# Substitutions in a minibinder against Rpo8

The surface covered here is a patch of β-strands and adjoining loops on Rpo8, a subunit of DNA-directed RNA polymerase from Thermoprotei. It is largely hydrophobic and aromatic, with some polar and charged groups, and a 93-residue minibinder lays its own strands against it.

Target sequence: MSALDQSMGSPVGSEKTLYSRTSGYLEVRGKVTEVAKSLIPNVTIYSIDCGDIKIKFDVQSKLVRLNSGDEVVVTISKNMPNYERGVDFVAWGYVISLKQGESLFKMVISLWGYIVIVEATKQEFLYGFNFMDKVYFKISSKPNTSAGT

Starting binder: GIKVIVMPGLFLSEDFAKEVAERLKEKVKKVESKEELKKVVKEVVKEVLKKFKIDKKIPIRFVVAIKSDKFNLAFSFIQPAGKLEPERVFDAN

Predicted starting complex, target first:
Amino acid sequence: MSALDQSMGSPVGSEKTLYSRTSGYLEVRGKVTEVAKSLIPNVTIYSIDCGDIKIKFDVQSKLVRLNSGDEVVVTISKNMPNYERGVDFVAWGYVISLKQGESLFKMVISLWGYIVIVEATKQEFLYGFNFMDKVYFKISSKPNTSAGT
Amino acid sequence: GIKVIVMPGLFLSEDFAKEVAERLKEKVKKVESKEELKKVVKEVVKEVLKKFKIDKKIPIRFVVAIKSDKFNLAFSFIQPAGKLEPERVFDAN
């Protein structure tokens, strides 16, 4: 019996990579594509590619430690999401920009001076978020990345 | 009405944020253009940084968001050692 095959198995990504199902809630799976140092000391800038959604944010380096290639789940919600202490990063702030172009929809969130930029190819991903809404930003990562890379 | 949210980052207090917000709520009432708003926000920030004796060498980052009948704008401020710039402007609409 190979418990590891079943536990390492398949199905998680398809449901979590997709979309906002309700107004003011977005959950998406993505991959870290860039890790860079900020001009602000002890701040790291991350870029996450989630397909139709791209996320760029900065954060204190000691609060989030991700490497390029890491898989993550990003949650942005007007309500406090479930989270695991010591594992997930969760912060809250306000929506400070919402812009609609022809093929690109952009939301910017401030987490008390730190910035999250969300770019989406479809308006539905940003449905229910408005200027000056209070929102939570959560990042969950898979534990096996800390062991192997 | 006018809603002002100031989100202080590194090295800035909640009292700093409240002072900026209170001053802006009054001064924004008289502002007619985005260019004038930018100048007023910049002036208020400089005055409050001076009042709180913030060391010009300390890197700081914070956000000011303003919602009114005329404006939906946010400003992100970064102060590298000795400078308040670069200033960034975010349009909400």

All structures and outcomes here are computed, so every statement about binding is a prediction and not a measurement.

At the start, the binder's first strand lies on target Tyr94, Ser110, Trp112 and Met132. Its second reaches from Ile40 and Asp58 across Ile96 to Phe131, while its third and fourth also meet Ile96. Each candidate is built from the best design so far, called the reference, and compared with it. Substitutions always refer to the binder.

## K67L/A74L

Binder Lys67, in the second strand, rests on target Phe131 and Met132, and Ala74, in the third, rests on Ile96. With leucine at both positions, the candidate ranks far worse and is dropped.

No reliable binding pose emerges. Leucine may be too bulky for the space over Ile96, or a poor replacement for the flexible lysine, but the pair does not separate these possibilities.

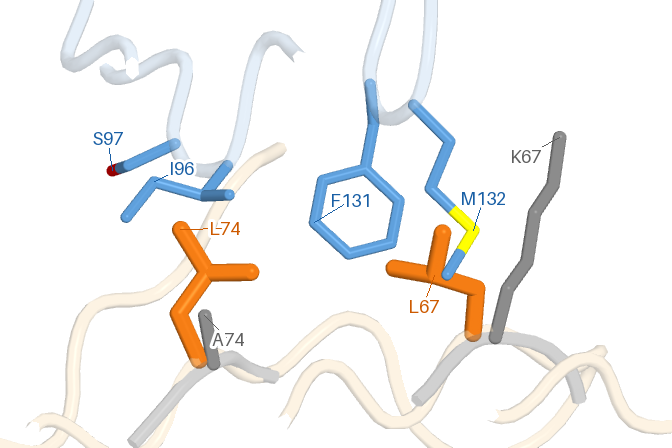
K67L/A74L is laid onto the earlier pose, with old side chains in gray, new ones in orange, and target Ile96, Ser97, Phe131 and Met132 in blue. The close-ups each come from a single predicted structure, whose polar contacts are dashed; some don't hold up in repeat predictions, and the text doesn't count them.

## A92Y

Ala92 sits in a loop at the binder's C-terminus, against target Phe131. Tyrosine here gives a predicted loss and is not kept.

The ring keeps Phe131 and also reaches Leu98, while binder Arg61 loses its hydrogen bond to the target's Gly113 backbone. A large residue may shift the binder's seating, offsetting the added contact.

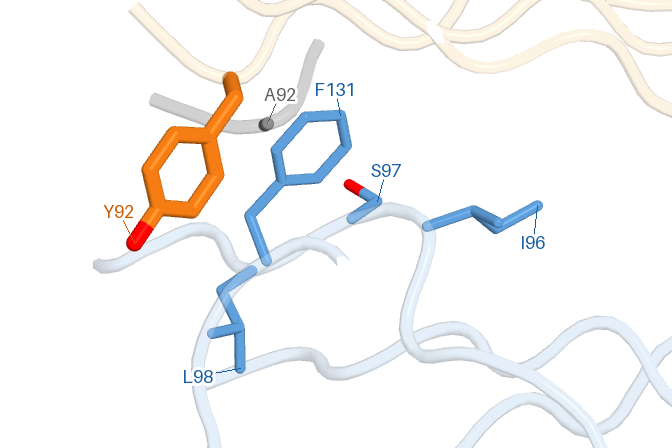
A92Y is shown with target Ile96, Ser97, Leu98 and Phe131.

## N72D

Asn72, in the binder's third strand, lies against target Phe131. Changing it to aspartate leaves predicted affinity about the same, and the reference stands.

The similarly shaped Asp72 still meets Phe131, suggesting that the added charge matters little. Binder Arg61 again loses its bond to Gly113, so that bond alone probably does not explain the A92Y result.

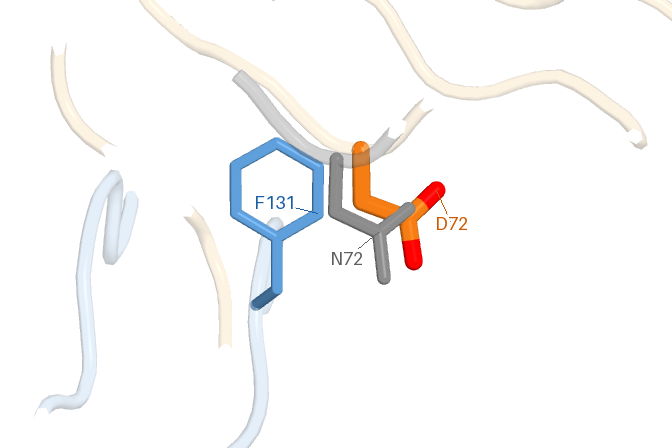
N72D is shown beside target Phe131.

## M7R

Met7, in the binder's first strand, nestles against target Tyr94, Ser110 and Trp112. The arginine candidate ranks worse and is set aside.

Arg7 keeps both aromatic partners and adds target Trp92, but leaves Ser110. Binder Pro8 loses Trp112, although binder Ala92 gains a backbone hydrogen bond with Leu98. Neutral, pliable methionine probably fits this aromatic site better than a longer, charged chain.

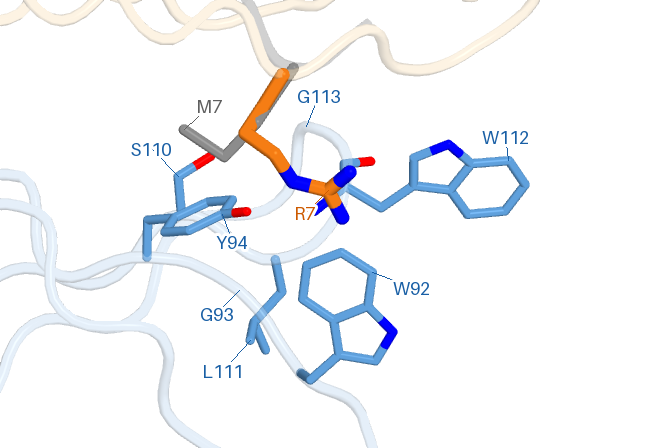
M7R is shown among target Trp92, Tyr94, Ser110 and Trp112.

## P8Q

Pro8, in the loop after the binder's first strand, presses on target Trp112. With glutamine, predicted affinity is higher, and P8Q enters the reference.

Gln8 only grazes Trp112, so direct contacts do not explain the gain. Removing proline's ring may let the loop settle more favorably.

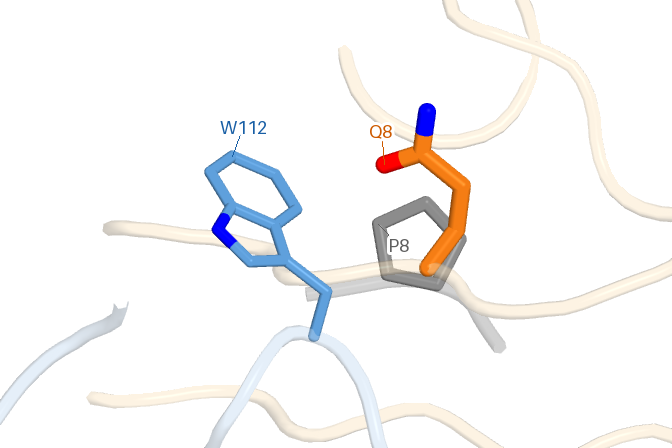
P8Q is shown next to target Trp112.

## P80L/F90Q

Binder Pro80 is a loop residue with no consistent target contact, while Phe90, in the fourth strand, covers target Ile96, Ser97 and Val108. Changing them to leucine and glutamine produces a predicted loss, and neither is retained.

Leu80 reaches target Leu39 and Ile40, and binder Pro59 gains Pro41. However, Gln90 holds only Ile96, and binder Ala92 leaves Phe131. The lost aromatic packing may outweigh the new loop contacts.

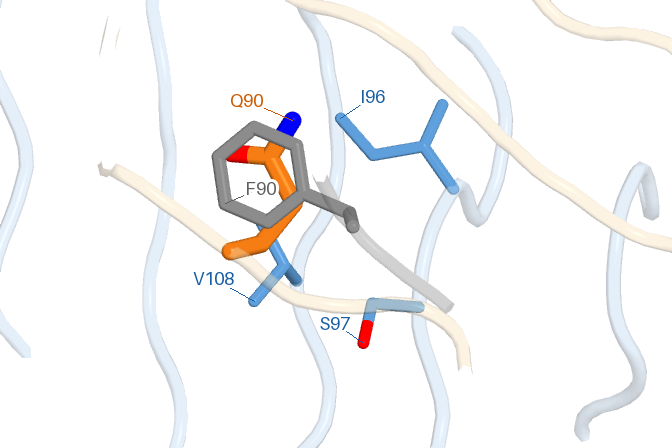
F90Q is shown with target Ile96, Ser97 and Val108.

## F90Q

This candidate changes only Phe90, the binder's ring over target Ile96, Ser97 and Val108. It ranks worse, so phenylalanine stays.

Gln90 merely brushes Ser97 and Lys99. Binder Asp91 loses its backbone hydrogen bond to Ser97, though binder Leu10 picks up Tyr114. F90Q is thus enough to cause a predicted loss, probably because a polar amide covers isoleucine and valine poorly.

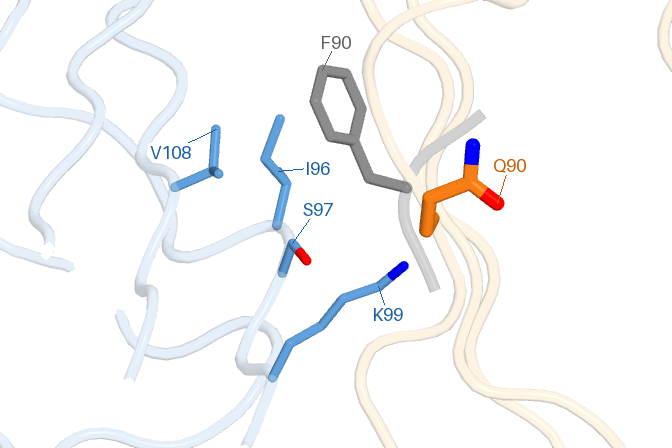
F90Q is shown near target Ile96, Ser97, Lys99 and Val108.

## P59E/A65V

Binder Pro59, in a loop, lightly touches target Pro41. Ala65, in the second strand, sits just within reach of Ile96, Phe131 and Met132. With glutamate and valine in their places, predicted affinity is far lower, and the pair is discarded.

The binder has no dependable pose. Branched valine could crowd the interface, or glutamate could disturb the loop, and either might be responsible.

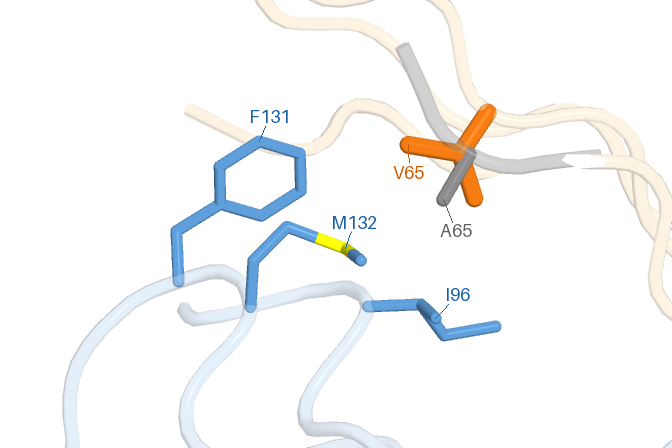
A65V is shown with target Ile96, Phe131 and Met132.

## R61Q/L73M

Arg61, in the binder's second strand, forms a salt bridge with target Asp58, lies on Ile40 and Gly113, and hydrogen-bonds to the Gly113 backbone. Leu73, in the third strand, skims Phe131. Glutamine and methionine together give a predicted gain, and both are carried forward.

Gln61 gives up the salt bridge but keeps the hydrogen bond and lies against Gly113 and Tyr114. Binder Pro59 now meets Ile40 and Pro41, while Met73 remains marginal. A shorter residue at 61 may let this edge sit closer, although neither substitution is tested alone.

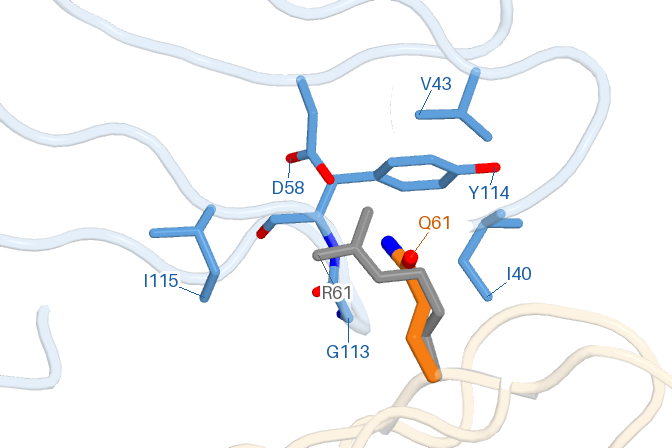
R61Q is shown among target Ile40, Asp58, Gly113 and Tyr114.

## A65L/N72F

Binder Ala65 has only glancing contact with target Ile96, Phe131 and Met132, and Asn72 leans on Phe131. Enlarging them to leucine and phenylalanine brings a large predicted loss, and the reference is unchanged.

The model finds no convincing pose. Both pairs that enlarge Ala65 behave this way, which suggests little room there, though each includes another substitution.

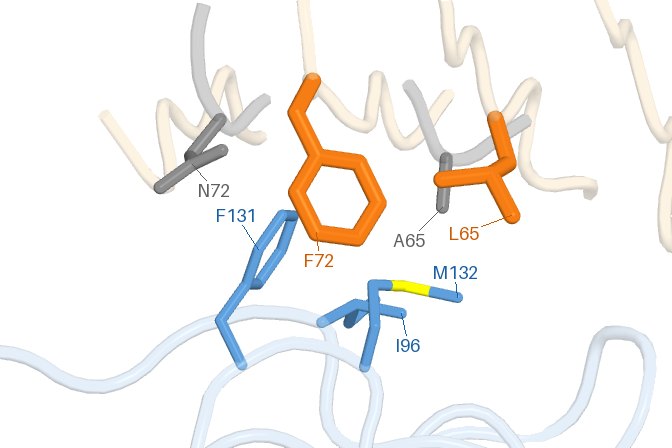
A65L/N72F is shown with target Ile96, Phe131 and Met132.

## F90Q

Glutamine now replaces Phe90 in the reference carrying R61Q/L73M, where the ring still covers target Ile96, Ser97 and Val108. Predicted affinity is lower, and the substitution is not adopted.

Gln90 stays near the same residues but scarcely touches them. A new contact between binder Pro80 and target Ile40 apparently cannot make up for the missing ring.

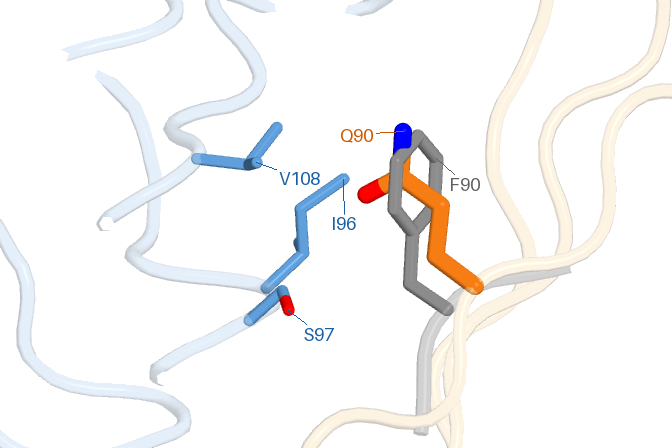
F90Q is shown over target Ile96, Ser97 and Val108.

## N72Y/P80Y

Binder Asn72 contacts target Phe131, and Pro80 grazes Leu39 and Ile40. With tyrosine at both sites, the candidate ranks worse and goes no further.

Tyr72 keeps Phe131, and Tyr80 settles on Leu39. These contacts do not account for the loss, which cannot be assigned to either ring.

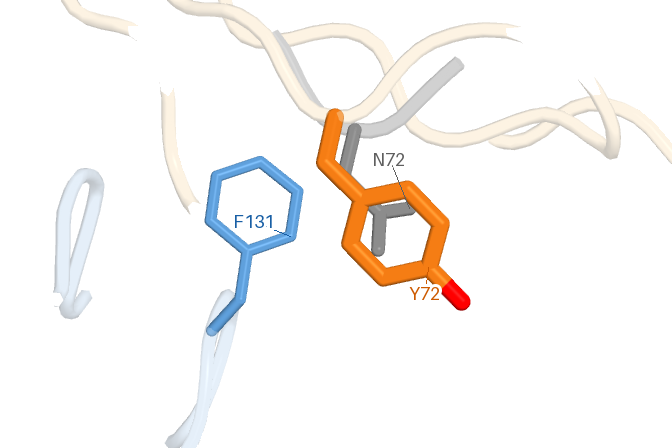
N72Y is shown beside target Phe131.

## N72K/S76R

Both positions lie in the binder's third strand, Asn72 against target Phe131 and Ser76 just reaching Ile115. Lysine and arginine yield a predicted gain, and this candidate becomes the reference.

Lys72 retains Phe131. Arg76 lies along Ile115, forms a salt bridge with target Asp58, and takes over the hydrogen bond to the Gly113 backbone from binder Gln61. Arginine's long stem and charged tip suit a hydrophobic residue beside an acid, making it the likelier contributor, although the pair is not separated.

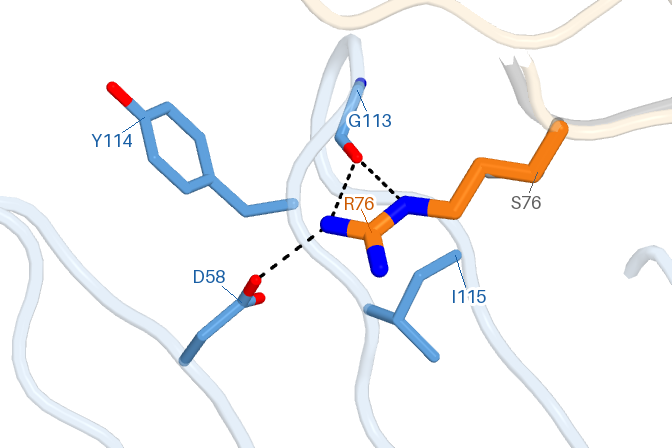
S76R is shown with target Asp58, Gly113, Tyr114 and Ile115.

## G9Q/F90Q

Binder Gly9, in a loop, brushes target Trp112, and Phe90 has no consistent target contact in this reference's model. With glutamine at both, the candidate ranks far worse and is rejected.

Gln9 meets Tyr114, Gln90 skims Ser97 and Lys99, and binder Val89 gains Val108. Meanwhile binder Gln61 loses Tyr114, and Arg76 loses its bond to Gly113. The loss exceeds that of F90Q alone in earlier references, hinting that the loop needs glycine's small size or flexibility.

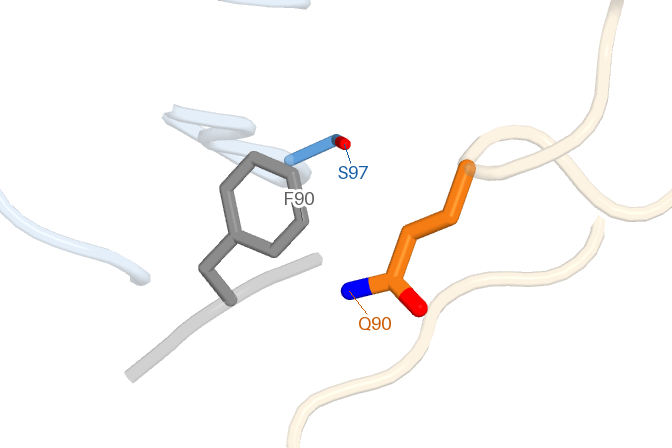
F90Q is shown near target Ser97, with the old binder laid onto the new pose.

## I60F/A92G

Ile60, in the binder's second strand, lightly touches target Ile40, while Ala92 now has no lasting target contact. With phenylalanine and glycine, predicted affinity is higher, and both join the reference.

Phe60 only grazes Ile40, and Gly92 only grazes Ser97, Leu98 and Phe131. Elsewhere, binder Gln61 hydrogen-bonds to target Asp58, Leu84 meets Ile45, and Glu85 hydrogen-bonds to Ser38, while Arg76 loses its bond to Gly113. The gain may come from a reseating of the binder, for which neither substitution can be credited alone.

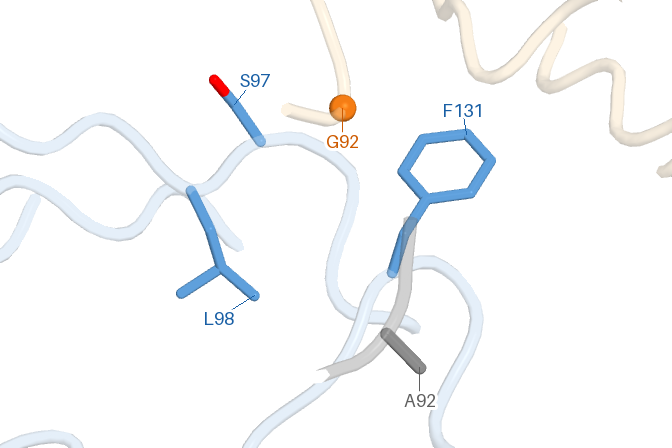
A92G is shown with target Ser97, Leu98 and Phe131, with the old binder laid onto the new pose.

## R76I/F90Q

Binder Arg76 pairs with target Asp58 and lies on Ile115, and Phe90 once more covers Ile96, Ser97 and Val108. Isoleucine and glutamine give a predicted loss, so both original residues remain.

Ile76 contacts Ile96 and Ile115 but cannot form the salt bridge, and Gln90 makes only faint contacts. Binder Gln61 regains its hydrogen bond to Gly113 but loses its packing there and on Tyr114, and Glu85 releases Ser38. Since F90Q is unfavorable by itself, the cost of R76I is uncertain.

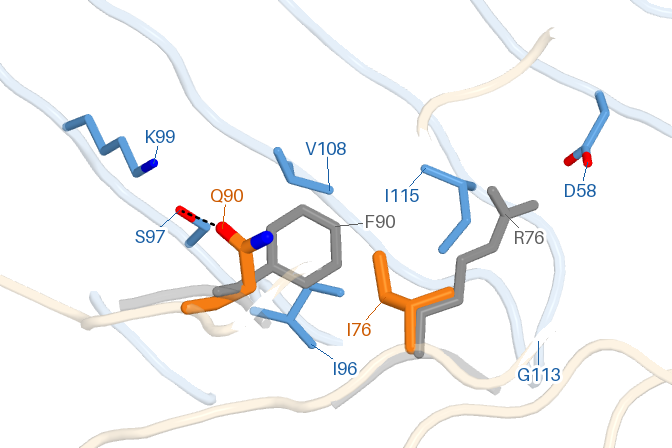
R76I/F90Q is shown among target Asp58, Ile96, Ser97, Val108 and Ile115.

## Q61F

Binder Gln61 hydrogen-bonds to target Asp58 and lies against Gly113 and Tyr114. The phenylalanine candidate ranks about the same, and glutamine is kept.

Phe61 covers Ile40, Gly113 and Tyr114. Binder Val63 and Arg76 gain interactions with Gly113, while Leu84 and Glu85 lose Ile45 and Ser38, respectively. The gains and losses appear to balance.

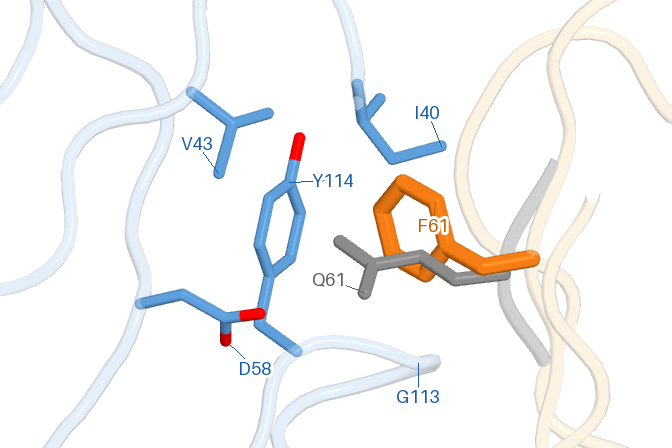
Q61F is shown with target Ile40, Asp58, Gly113 and Tyr114.

## What the target favors

The best design carries P8Q, I60F, R61Q, N72K, L73M, S76R and A92G. It ranks far better than the start, and its interface is predicted with confidence.

Final binder: GIKVIVMQGLFLSEDFAKEVAERLKEKVKKVESKEELKKVVKEVVKEVLKKFKIDKKIPFQFVVAIKSDKFKMAFRFIQPAGKLEPERVFDGN

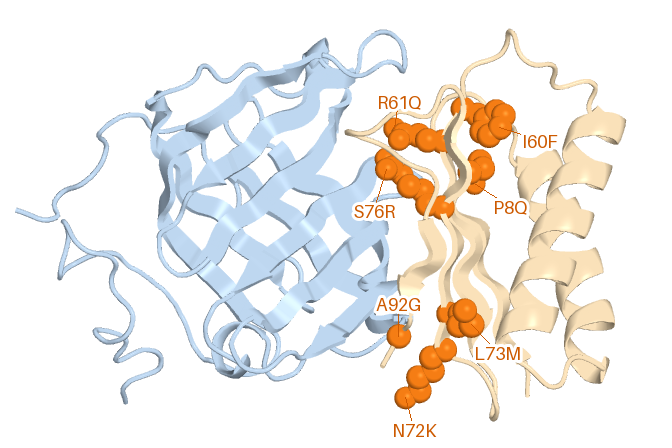
The final complex shows the target in pale blue, the binder in pale orange, and side chains changed from the start as orange spheres.

The predictions favor hydrophobic cover for the target's strands. The clearest cases are binder Phe90 over Ile96 and Val108, and Met7 against Tyr94 and Trp112. Binder Ile5 and Val63 extend that cover, though neither is varied. Binder Lys67 lies along Phe131 and Met132, and Gly9 and Asp91 form backbone hydrogen bonds with Trp112 and Ser97, respectively.

Near target Asp58, the favored arrangement is a long, basic side chain at binder position 76, with glutamine or phenylalanine serving about equally at 61. Position 8 does better with glutamine than proline, and position 72 accommodates asparagine, aspartate or lysine.

The predictions argue against glutamine at 90, arginine at 7 and tyrosine at 92. On the weaker evidence of paired substitutions, they also favor keeping binder positions 9, 65 and 74 small and avoiding aromatic rings at 72.